Target, toxin CcdB: MQYHAYRNGSNSKEYPYLIDVQSDLIDLLETRMVIPLVPLAYAQHQVPVRISPIIDIEGDSFILMTSEMASVPLSILKEQICSVENQRQVIKDAVDFLFDGF

Starting nanobody: QVQLVESGGGMVQPGGSLRLSCAASGFPFEYTSMSWVRRAPGKGPEWVSTIDDDGSKRDYADSVKGRFTISRDNAKNTLYLQMNSLKPEDTALYYCAKPRWFNRRRASYWGQGTQVTVSS

All structures and outcomes described here were computed, so each verdict reflects a predicted interface and not a measured affinity.

## Variant 1: G26F/S33A/W101I

Relative to the starting nanobody, G26F/S33A/W101I weakened predicted binding. Trp101 in CDR3 had lain against the target's Tyr15, Leu18, Val34, Pro36, Ala70 and Val72 and hydrogen-bonded to the backbone of its Glu68, whereas Gly26 and Ser33 in CDR1 only grazed CcdB. Isoleucine probably covered this largely hydrophobic patch poorly, although no reliable pose emerged to confirm it.

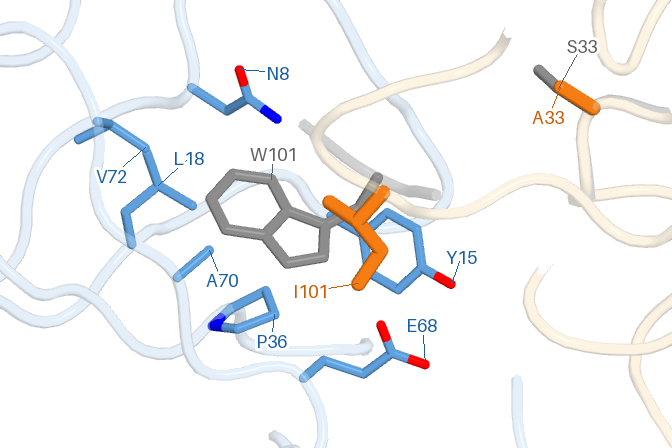
W101I and S33A, with old side chains in gray, new ones in orange, and target residues, including Tyr15, Leu18 and Pro36, in blue. These views use one predicted model apiece and draw its polar contacts as dashes; only those that persist from model to model count as bonds in the text.

## Variant 2: T32S/W101P/F102Y

Predicted binding was far weaker with T32S/W101P/F102Y. The binder's Thr32 had hydrogen-bonded to target Glu14, and its Phe102 had rested on target Ala70. The variant could not be placed with confidence, plausibly because proline removed the broad indole surface and constrained CDR3.

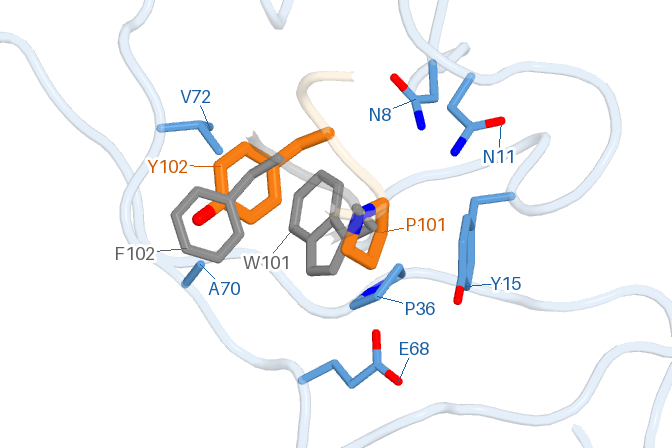
W101P and F102Y near target Tyr15, Pro36 and Ala70.

## Variant 3: D54Q/W101L/F102Y

D54Q/W101L/F102Y also gave much weaker predicted binding, with an uncertain pose. Glutamine removed the charge with which Asp54 in CDR2 had paired with target Lys13. In CDR3, leucine offered less surface than tryptophan, and tyrosine added a hydroxyl to a nonpolar contact.

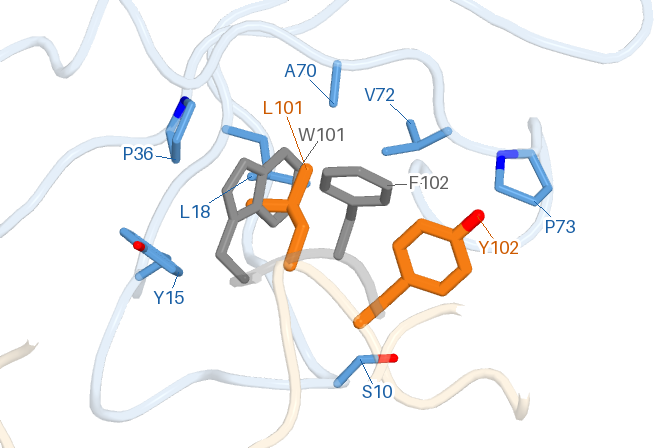
W101L and F102Y with target Tyr15, Leu18 and Ala70.

## Variant 4: G26N/T32N/K98Y

With G26N/T32N/K98Y, predicted binding fell sharply. Lys98 in CDR3 had formed a salt bridge to target Glu14 and a hydrogen bond to target Tyr15. No dependable pose remained, perhaps because both of these Glu14 partners, binder Thr32 and Lys98, were replaced at once.

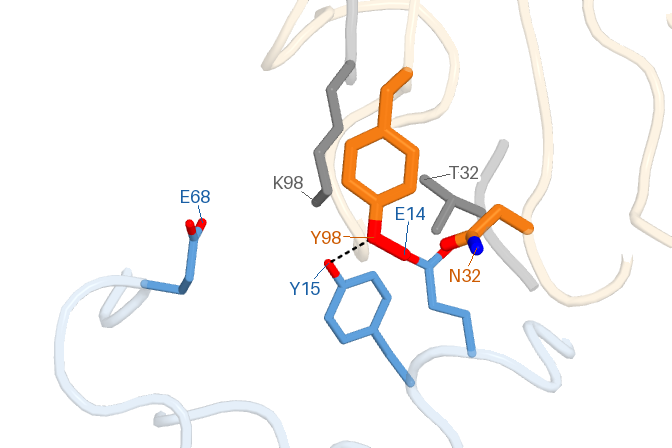
K98Y and T32N beside target Glu14, Tyr15 and Glu68.

## Variant 5: Y31S

The single mutation Y31S made predicted binding weaker. Tyr31 in CDR1 had packed against Tyr42 on a target helix. Serine kept a hydroxyl but gave no convincing pose, suggesting that the aromatic ring was the useful part.

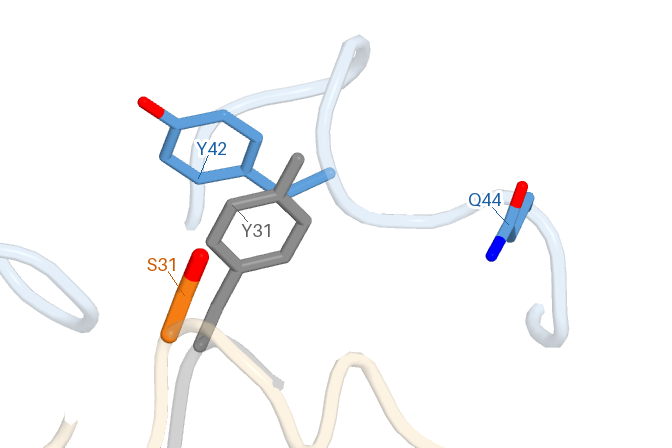
Y31S with target Tyr42 and Gln44.

## Variant 6: G26E/E30D/Y31N

Weaker predicted binding followed G26E/E30D/Y31N, all in CDR1. Aspartate shortened the side chain that had hydrogen-bonded to target Gln44, and asparagine removed the ring facing target Tyr42. The new contacts were uncertain, but Y31S suggested that losing the ring could suffice.

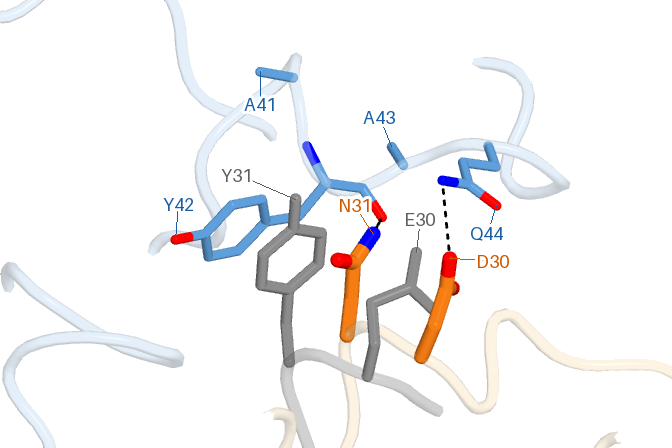
Y31N and E30D near target Tyr42 and Gln44.

## Variant 7: K98L

K98L alone weakened predicted binding. Leucine kept neither the salt bridge to target Glu14 nor the hydrogen bond to target Tyr15. A new backbone hydrogen bond from binder Ser33 to Glu14 evidently did not make up for the lost charged group.

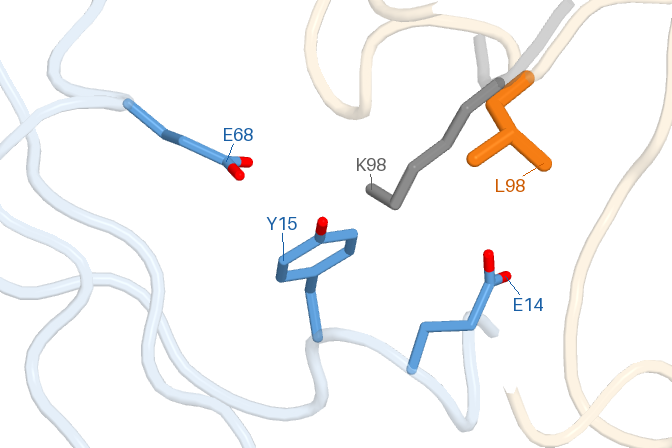
K98L beside target Glu14, Tyr15 and Glu68.

## Variant 8: D53W/N103D/R106I

D53W/N103D/R106I strengthened predicted binding and became the current lead. Asp53 in CDR2 had only brushed target Lys13; tryptophan packed against it and hydrogen-bonded to target Asn11. Binder Tyr31 also gained packing on Lys13, while binder Thr32 lost its packing on target Glu14. An indole suits lysine's long aliphatic stem, and the two CDR3 positions made no lasting contact before or after, so D53W was the likeliest contributor, though it was not tested alone.

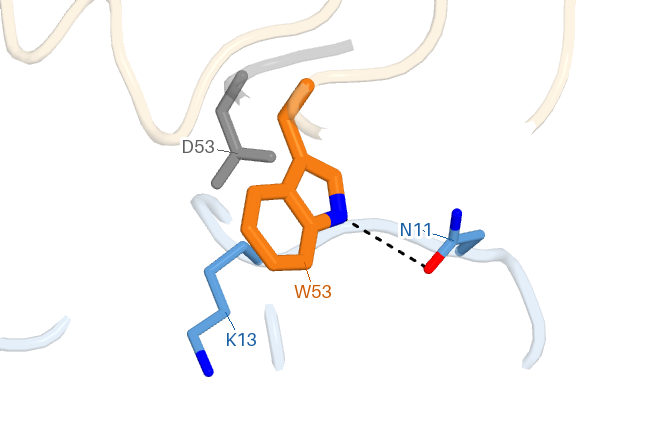
D53W with target Asn11 and Lys13.

## Variant 9: Y31R/D52F/W53F

Against the new lead, Y31R/D52F/W53F was predicted to bind far more weakly, and its pose was unresolved. Binder Asp52 and Trp53 had both hydrogen-bonded to target Asn11, which phenylalanine side chains cannot do. Arginine also put a positive charge where Tyr31 had touched target Lys13, possibly causing repulsion.

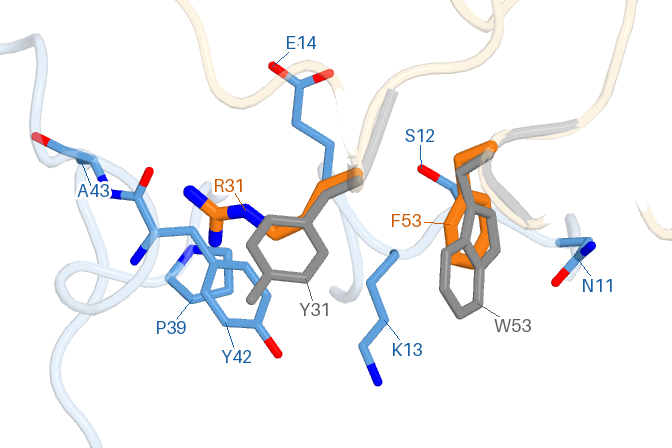
Y31R and W53F laid onto the earlier design's pose, near target Asn11, Lys13 and Tyr42.

## Variant 10: W101L

On its own, W101L greatly weakened predicted binding, leaving no trustworthy pose. Hydrophobicity alone was apparently insufficient here: leucine has neither a flat ring to spread over target Tyr15, Leu18 and Pro36 nor a side-chain donor for the target's Glu68 backbone.

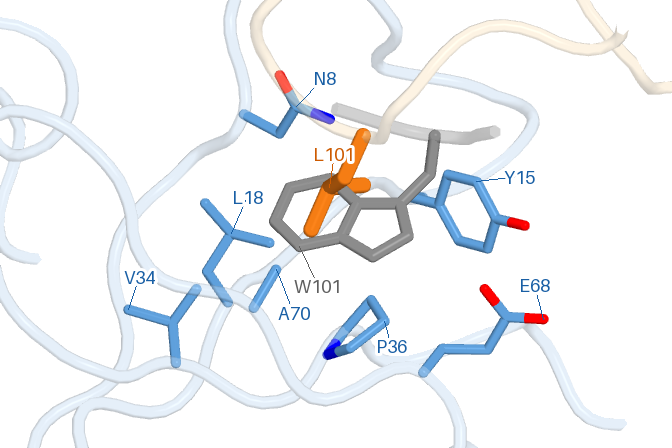
W101L among target Tyr15, Leu18, Pro36 and Glu68.

## Variant 11: S33D

Predicted binding grew stronger with S33D, which was carried forward. Ser33 had made no persistent contact, and aspartate only grazed target Asn11, but Ser56 in CDR2 gained a hydrogen bond to that residue. The benefit may therefore have been indirect, through better seating of the neighboring loop.

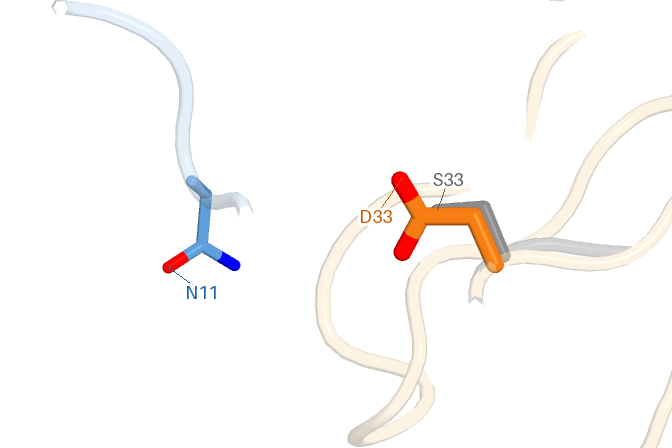
S33D beside target Asn11.

## Variant 12: P28N/W53E/S56H

P28N/W53E/S56H left predicted binding much weaker. Asn28 in CDR1 gained a hydrogen bond to the target's Tyr42 backbone, and binder Glu53 still lay against target Lys13. However, binder positions 52, 53 and 56 all lost their hydrogen bonds to target Asn11, which probably outweighed the gains.

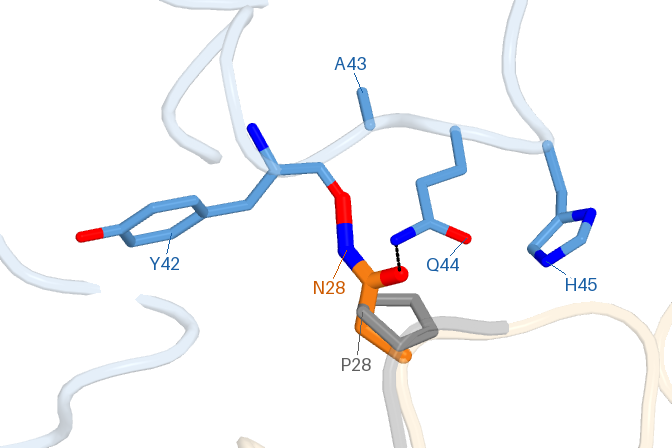
P28N with target Tyr42 and Gln44.

## Variant 13: D52T/W101L/F102W

D52T/W101L/F102W produced far weaker predicted binding and no reliable pose. It altered the binder's Asp52, a partner of target Asn11, and repeated the leucine substitution that had been damaging alone. A larger ring at position 102, which had faced target Ala70, did not rescue the combination.

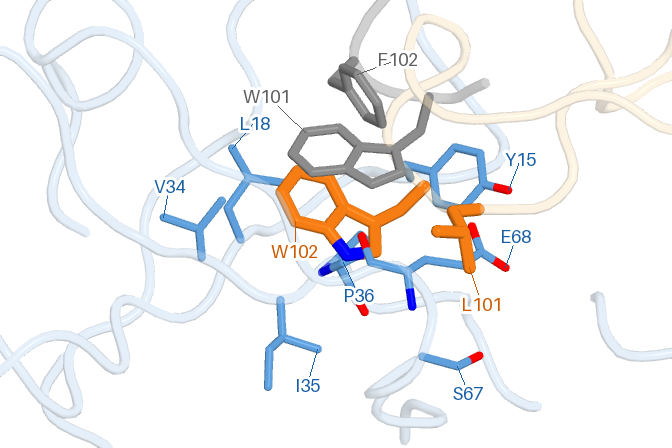
F102W and W101L laid onto the earlier design's pose, near target Tyr15, Val34 and Pro36.

## Variant 14: T32N/D52S/K98R

Predicted binding dropped steeply with T32N/D52S/K98R. Arginine preserved the salt bridge to target Glu14 but not the hydrogen bond to target Tyr15, while binder positions 52 and 56 both let go of target Asn11. Conserving the charge at position 98 was thus not enough in this combination.

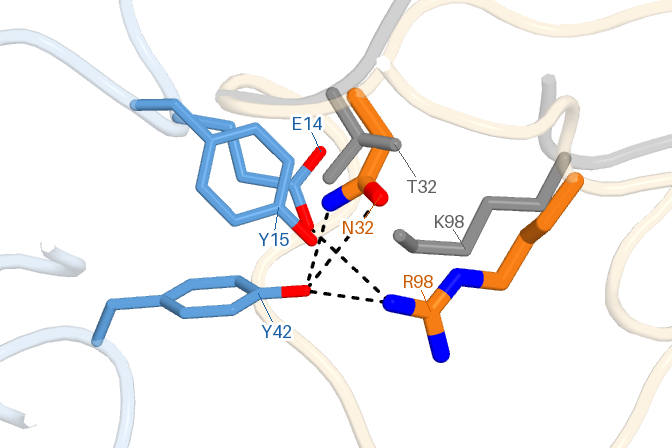
K98R and T32N with target Glu14, Tyr15 and Tyr42.

## Variant 15: D54N/S56K/F102H

D54N/S56K/F102H left predicted binding essentially unchanged and was not retained. Histidine rested on target Ala70 as phenylalanine had. The bond from binder Ser56 to target Asn11 disappeared, perhaps offset by new packing of binder Pro28 and Thr32 on target Tyr42 and Glu14, respectively.

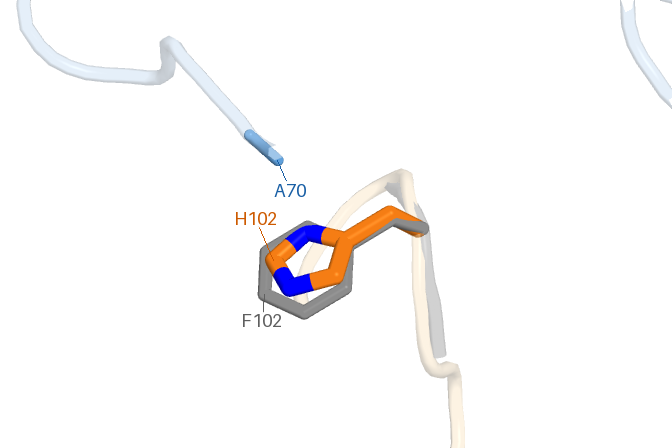
F102H beside target Ala70.

## Variant 16: P28N/T32S/W53P

P28N/T32S/W53P weakened predicted binding. Proline barely reached target Lys13, the pose moved, and all three CDR2 hydrogen bonds to target Asn11 vanished. Binder Asp33 gained a backbone hydrogen bond to target Glu14, but the closeness of their negative charges was probably unfavorable.

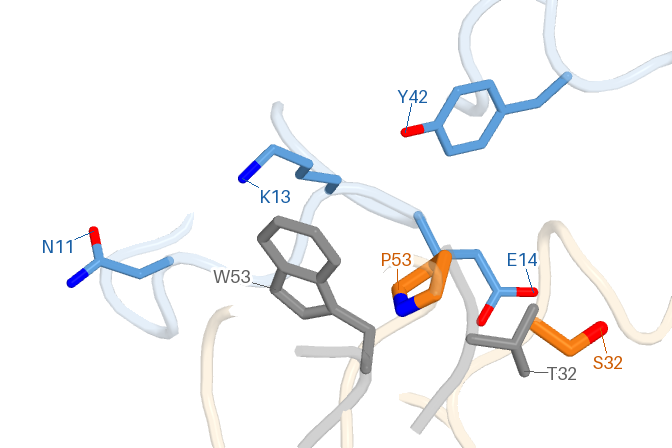
W53P and T32S near target Asn11, Lys13 and Glu14.

## Variant 17: T32S/W53D/W101P

Much weaker predicted binding resulted from T32S/W53D/W101P. Of the target's hydrophobic patch, proline covered only Tyr15 and Pro36, and binder Phe102 moved onto Leu18, Val34 and Pro36 as the pose shifted. Binder Asp53 formed a salt bridge with target Lys13, but CDR2 lost its bonds to target Asn11. The new contacts seemed a poor exchange for two tryptophans.

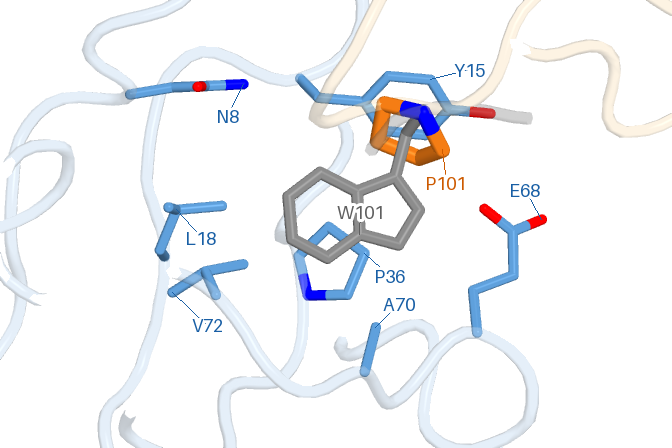
W101P among target Asn8, Tyr15, Leu18 and Pro36.

## Variant 18: T32S/W101Y/S108A

T32S/W101Y/S108A gave stronger predicted binding and became the current lead. Tyr101 kept the packing on target Tyr15, Leu18 and Pro36 and the bond to the Glu68 backbone, adding packing on Glu68 and a backbone hydrogen bond to target Asn8. It gave up target Val34, Ala70 and Val72, but binder Phe102 now covered the last two. Binder Ser32 hydrogen-bonded to target Glu14, while Ala108 made no stable contact. Tyrosine plausibly fitted because, like tryptophan, it combines a ring with a donor, although no single mutation could be credited.

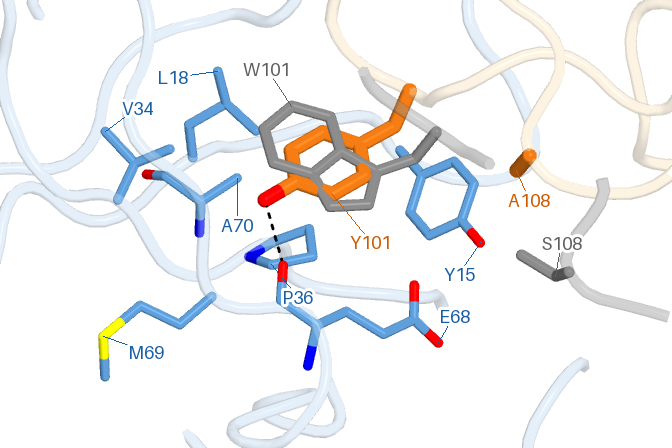
W101Y and S108A with target Tyr15, Leu18, Pro36 and Glu68.

## Variant 19: P28A/S32T/F102G

With P28A/S32T/F102G, predicted binding became far weaker. Glycine gave up the packing on target Ala70 and Val72, and alanine scarcely touched target Tyr42. The nanobody shifted, and its Asp52 lost the bond to target Asn11. Because threonine still hydrogen-bonded to target Glu14, the lost packing was the more likely cause.

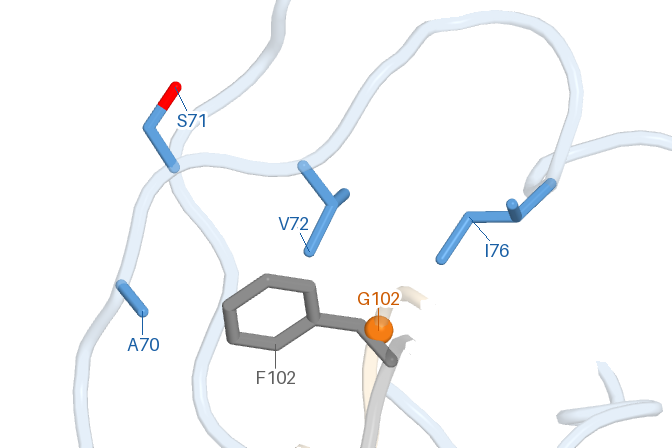
F102G near target Ala70, Val72 and Ile76.

## The final design

Variant 18 was the best overall, carrying T32S/S33D/D53W/W101Y/N103D/R106I/S108A. Its predicted binding was far stronger than that of the starting nanobody, and its interface was modelled with moderate confidence.

Final sequence: QVQLVESGGGMVQPGGSLRLSCAASGFPFEYSDMSWVRRAPGKGPEWVSTIDWDGSKRDYADSVKGRFTISRDNAKNTLYLQMNSLKPEDTALYYCAKPRYFDRRIAAYWGQGTQVTVSS

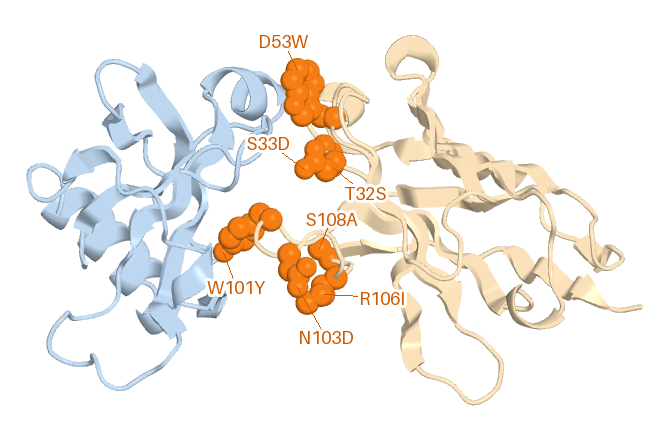
The final complex, with the target in pale blue, the binder in pale orange and side chains that differ from the start as orange spheres.

## What CcdB wants from a binder

The predictions favored an aromatic side chain with a hydrogen-bond donor at binder position 101, tyrosine or tryptophan, covering target Tyr15, Leu18 and Pro36 and reaching the Glu68 backbone. Beside it, they favored a ring at 102 against target Ala70, with phenylalanine retained and histidine tolerated in one combination.

Along the target loop bearing Asn11, Lys13 and Glu14, the preferred binder had Trp53 for packing and, with Asp52 and Ser56, for hydrogen bonds to Asn11, apparently helped by Asp33. Its Lys98 supplied the countercharge to Glu14, a small hydroxyl side chain at 32 added a hydrogen bond, and its Tyr31 spanned this loop and target Tyr42.

The predictions disfavored leucine at binder position 98 or 101 and loss of the ring at 31. Combinations that put proline or isoleucine at 101, put glycine at 102, or broke several bonds to target Asn11 also fared poorly, even when new contacts formed elsewhere.